The target was a nuclear transport factor 2 family protein from Halobacteria, possibly a single domain of it. Its binding site consisted mainly of strands and loops, and the binder was a nanobody.

Target sequence: MATLQAATTSNGVTVIDVQAVRELCESYCFGTLDWEVDDNDRLSIWGYDAFEVYGRRENGLPDYEAGQRTHEFLRALATYVEEDDELDIQTAGFTKCRFPVLASRYVVRHGDVLRADLRTLEPIED

Starting nanobody: QVQLVESGGGSVQAGGSLRLSCAASGSLSSLNTVGWYRQAPGKQRELVAAINSHGSPFYADFVKGRFTISRDNAKNTVYLQMNSLKPEDTAVYYCKAVRFYGPGSFEFDEYWGQGTQVTVSS

Numbering runs sequentially along each chain, not by an antibody scheme. All structures and outcomes here were computed; no affinity was measured.

Initially, the binder's CDR1 and CDR2 lay near target Gly31 to Trp35, with CDR2 also reaching Tyr64. CDR3 met target Ala7 to Asn11, Trp46 to Tyr48, Gln90 and Ala92. Each trial edited the binder's best design so far, the incumbent.

Trial 1 changed glycine 55 to aspartate and phenylalanine 58 to histidine in CDR2. Gly55 had no stable contact, while Phe58 touched target Gly31, Pro62 and Tyr64. The variant was predicted to bind much more tightly and became the incumbent. Asp55 hydrogen-bonded through its backbone to target Arg56, and His58 kept Gly31 and Tyr64 while adding a hydrogen bond to the latter. Binder Asn32, Asn52 and Ser56 also gained hydrogen bonds. This richer polar network probably helped, although neither edit could be credited alone.

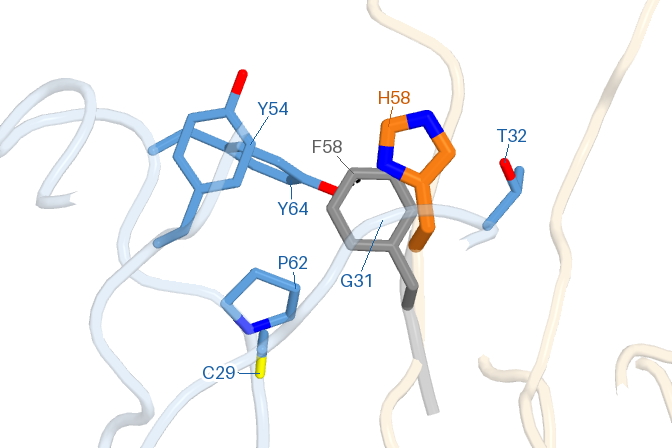
Phenylalanine 58 to histidine near target Gly31, Pro62 and Tyr64, with the old side chain gray, the new one orange and target residues blue. Throughout, dashed lines are the polar contacts of just the one model drawn; a bond that most other predictions lack is treated as absent in the text.

Trial 2 changed phenylalanine 100 to leucine in CDR3, where the ring rested against target Trp46, Gly47 and Tyr48. In the model, the edit was strongly unfavorable to binding. Leucine retained Trp46 and Gly47 but missed Tyr48, suggesting that this aromatic patch needed a broad, flat partner.

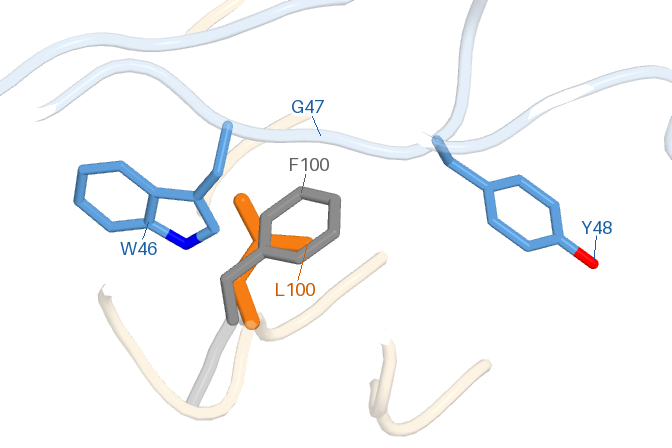
Phenylalanine 100 to leucine beside target Trp46, Gly47 and Tyr48.

Trial 3 changed asparagine 52 to lysine in CDR2 and serine 105 to tyrosine in CDR3. Asn52 hydrogen-bonded to the backbone of target Leu33 and touched Asp34; the backbone of Ser105 bonded to target Thr9. Against the incumbent, the variant lost heavily on predicted affinity. It could not be placed reliably on the target. Either larger side chain might have disrupted a close polar fit.

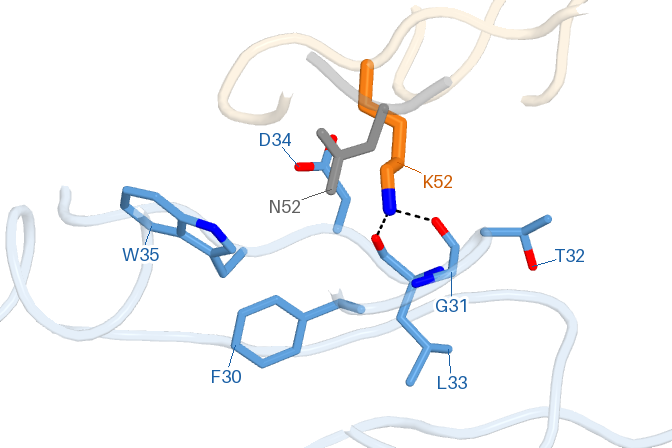
Asparagine 52 to lysine near target Leu33 and Asp34.

Trial 4 changed alanine 50 to tryptophan and aspartate 55 to tryptophan in CDR2. Ala50 only grazed target Thr32, and Asp55 made the backbone bond to Arg56. The variant was expected to bind much more weakly. Trp50 lay against Thr32, Trp55 found no lasting partner, and binder Asn32 lost target Asp34. The bulky rings may have displaced neighboring contacts, but their effects were not separated.

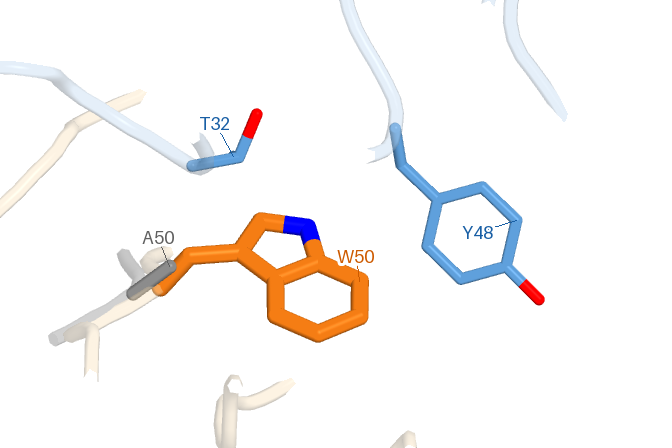
Alanine 50 to tryptophan near target Thr32 and Tyr48.

Trial 5 changed histidine 58 to methionine, replacing a ring that touched target Gly31 and hydrogen-bonded to Tyr64. The edit appeared unfavorable to predicted binding. Methionine kept only Gly31, and binder Asn32 lost its hydrogen bond to target Asp34. A flexible, nonpolar chain presumably could not replace a polar ring beside Tyr64.

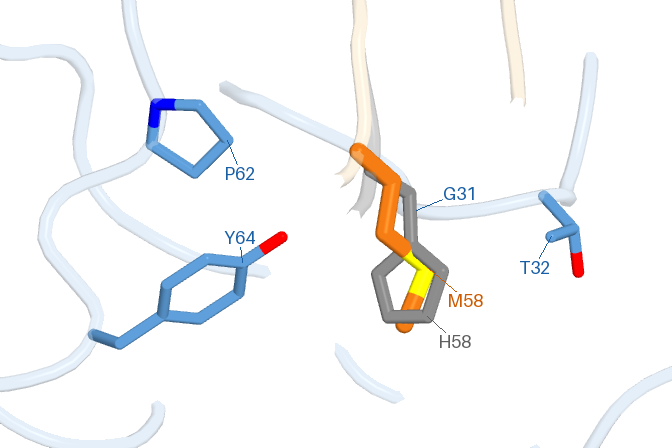
Histidine 58 to methionine near target Gly31 and Tyr64.

Trial 6 changed alanine 50 to leucine, at the marginal contact with target Thr32. The variant lost to the incumbent on computed affinity. Leucine met Thr32 more fully, and binder Lys96 and Glu110 gained hydrogen bonds to target Tyr48. However, binder Asn32 parted from Asp34, and binder Thr33 lost its bond to the target backbone. As with tryptophan, extra bulk here seemed to unsettle CDR1.

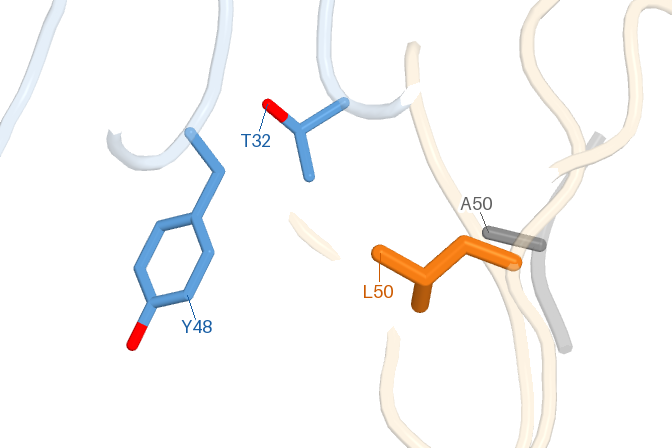
Alanine 50 to leucine near target Thr32 and Tyr48.

Trial 7 changed threonine 33 to valine in CDR1. The threonine touched target Thr32 and hydrogen-bonded to its backbone. The variant was predicted to bind more tightly and became the incumbent. Valine instead contacted target Tyr48, while binder Phe106 traded target Thr8 for Thr91. Valine resembles threonine in shape but lacks the hydroxyl, and its nonpolar contact with the tyrosine apparently outweighed the lost bond.

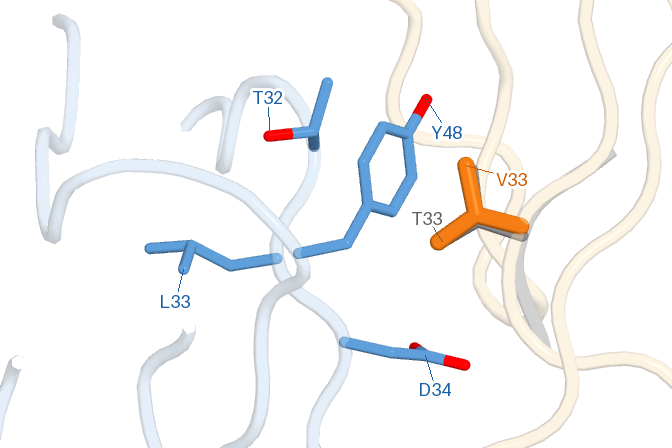
Threonine 33 to valine near target Thr32 and Tyr48.

Trial 8 changed aspartate 109 to tyrosine, at a CDR3 position with no persistent target contact. The edit was modelled as favorable to binding and was carried forward. Tyrosine likewise stayed clear of the target, although binder Asp55 regained a bond to Arg56 and binder Phe106 recovered Thr8. No direct contact explained the gain; an effect on loop shape, or the removal of a negative charge near an acidic target, was possible.

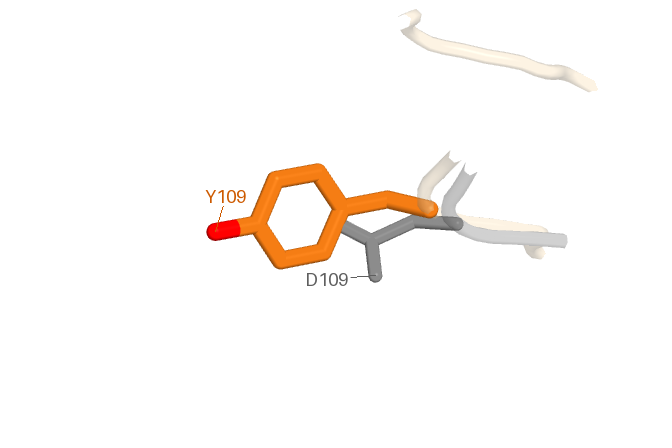
Aspartate 109 to tyrosine, with no target residue close enough to be drawn.

Trial 9 changed serine 56 to glutamine in CDR2, where serine hydrogen-bonded to the backbone of target Phe30. The variant roughly tied on predicted affinity, and the incumbent stayed. Glutamine bonded to target Trp35 and the backbones of Cys25 and Tyr28, and touched Cys29 and Phe30. The cost of immobilizing and desolvating a longer polar chain may have offset these additions.

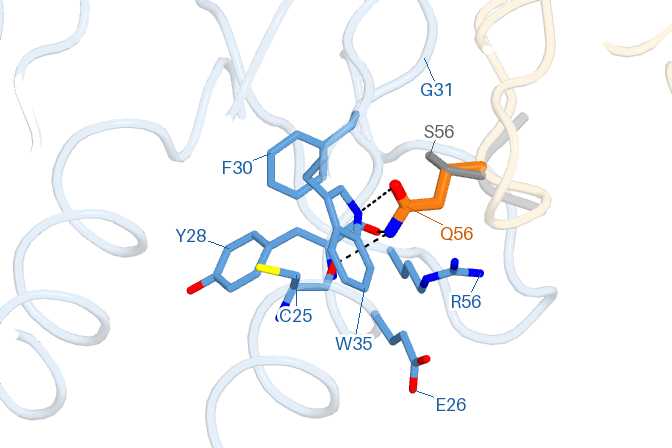
Serine 56 to glutamine among target Cys25, Tyr28, Phe30 and Trp35.

Trial 10 changed histidine 58 to isoleucine and valine 98 to methionine. His58 engaged target Gly31 and Tyr64, while Val98 in CDR3 touched target Tyr48. Much weaker binding was expected of this variant. Met98 kept Tyr48, but Ile58 contacted Gly31 and Thr32 without Tyr64, and binder Val33, Asn52 and Asp55 each lost an interaction. Losing Tyr64 echoed trial 5 and plausibly contributed, though Met98 could also have been responsible.

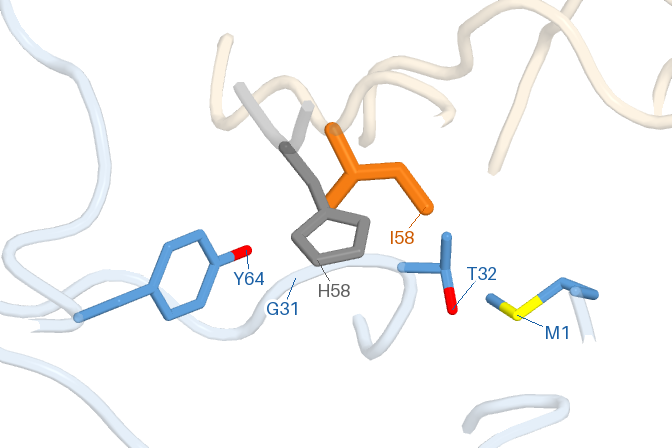
Histidine 58 to isoleucine near target Gly31, Thr32 and Tyr64.

Trial 11 changed phenylalanine 108 to leucine, at a CDR3 contact with target Tyr48. The edit seemed highly unfavorable to predicted binding. Leucine still reached Tyr48, although binder Asp55 lost its bond to Arg56. The contacts did little to explain so large a drop; the ring may have fitted the tyrosine better or supported CDR3.

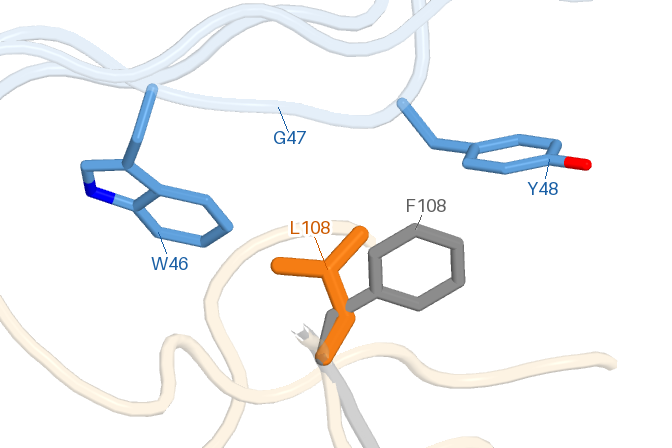
Phenylalanine 108 to leucine near target Trp46 and Tyr48.

Trial 12 changed asparagine 52 to lysine alone. In this incumbent, Asn52 hydrogen-bonded to both target Asp34 and the Leu33 backbone. The variant fell far behind on predicted affinity. Again no dependable binding arrangement emerged, so lysine sufficed without the tyrosine of trial 3. Despite a charge complementary to Asp34, it was probably too long to substitute for the compact amide.

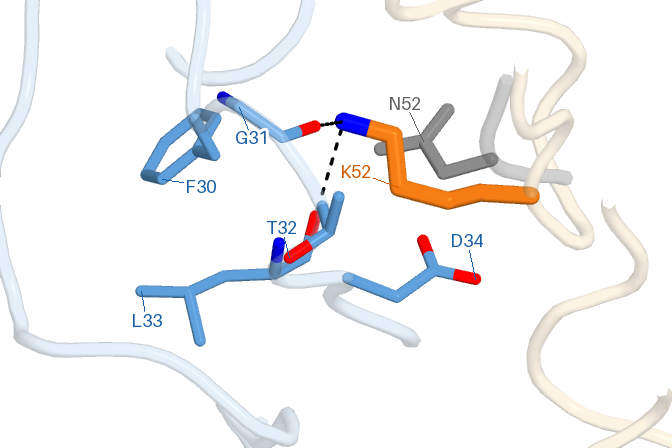
Asparagine 52 to lysine beside target Thr32, Leu33 and Asp34.

Trial 13 changed phenylalanine 100 to isoleucine, removing the ring that spanned target Trp46 to Tyr48. The variant was expected to bind far more weakly. Isoleucine reached only Trp46, while binder Asn32 lost Asp34 and Val33 lost Tyr48. A branched aliphatic chain seemingly covered too little of the patch.

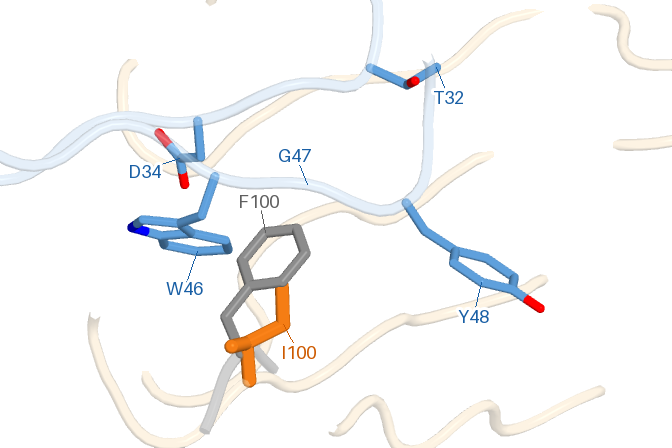
Phenylalanine 100 to isoleucine near target Trp46, Gly47 and Tyr48.

Trial 14 revisited phenylalanine 100 to leucine in the newer incumbent, with the ring still against target Trp46, Gly47 and Tyr48. The edit was computed to be strongly unfavorable to binding. Leucine held only Trp46, binder Val33 and Val98 lost Tyr48, and binder Gly102 lost its backbone bond to Trp46. Phenylalanine therefore appeared to steady the surrounding contacts as well as its own.

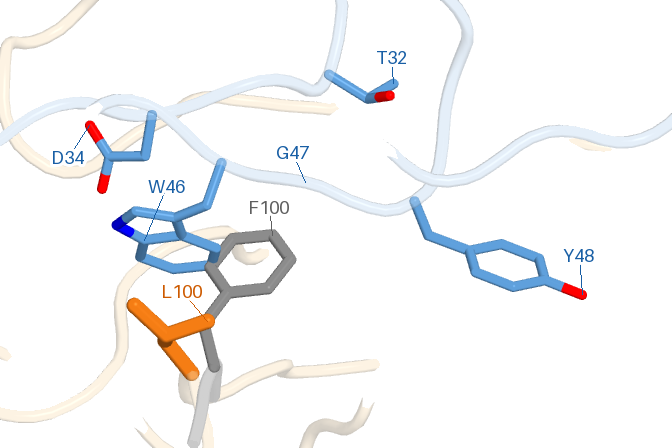
Phenylalanine 100 to leucine near target Asp34, Trp46 and Tyr48.

Trial 15 changed phenylalanine 106 to proline in CDR3. The ring lay across target Ala7 to Thr9 and Gln90 to Ala92. Against the incumbent, the variant lost by a wide margin on predicted affinity. Proline touched only Thr9, and binder Val33 and Val98 lost Tyr48. It probably left the strand surface uncovered and may also have distorted the loop.

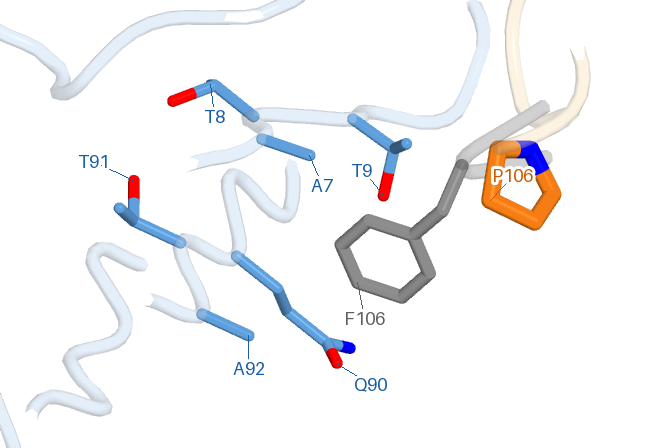
Phenylalanine 106 to proline near target Ala7 to Thr9 and Gln90 to Ala92.

The best design overall came from trial 8 and carried threonine 33 to valine, glycine 55 to aspartate, phenylalanine 58 to histidine and aspartate 109 to tyrosine. Its interface was modelled with confidence, and it was predicted to bind much more tightly than the starting nanobody.

Final nanobody: QVQLVESGGGSVQAGGSLRLSCAASGSLSSLNVVGWYRQAPGKQRELVAAINSHDSPHYADFVKGRFTISRDNAKNTVYLQMNSLKPEDTAVYYCKAVRFYGPGSFEFYEYWGQGTQVTVSS

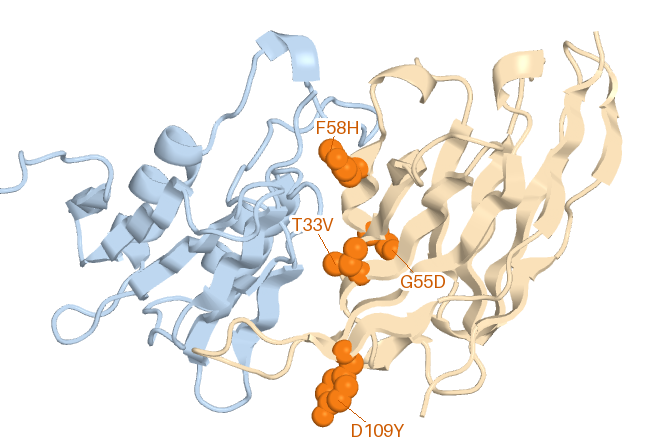
The final complex, with the target pale blue, the binder pale orange and side chains differing from the start as orange spheres.

For this target, the predictions favored aromatic rings in CDR3: binder Phe100 over target Trp46 to Tyr48, Phe108 against Tyr48, and Phe106 across the strands bearing Thr9 and Ala92. They also favored a small nonpolar valine at binder position 33 beside Tyr48. In CDR2 they favored compact polar groups, with Asn52 facing target Leu33 and Asp34, and His58, introduced together with Asp55, bonding to target Tyr64. Binder position 56 accepted serine or glutamine, and position 109 did better with tyrosine than aspartate despite lying outside the interface. The predictions argued against bulk at position 50, lysine at 52, methionine in place of His58, and aliphatic replacements for the CDR3 phenylalanines.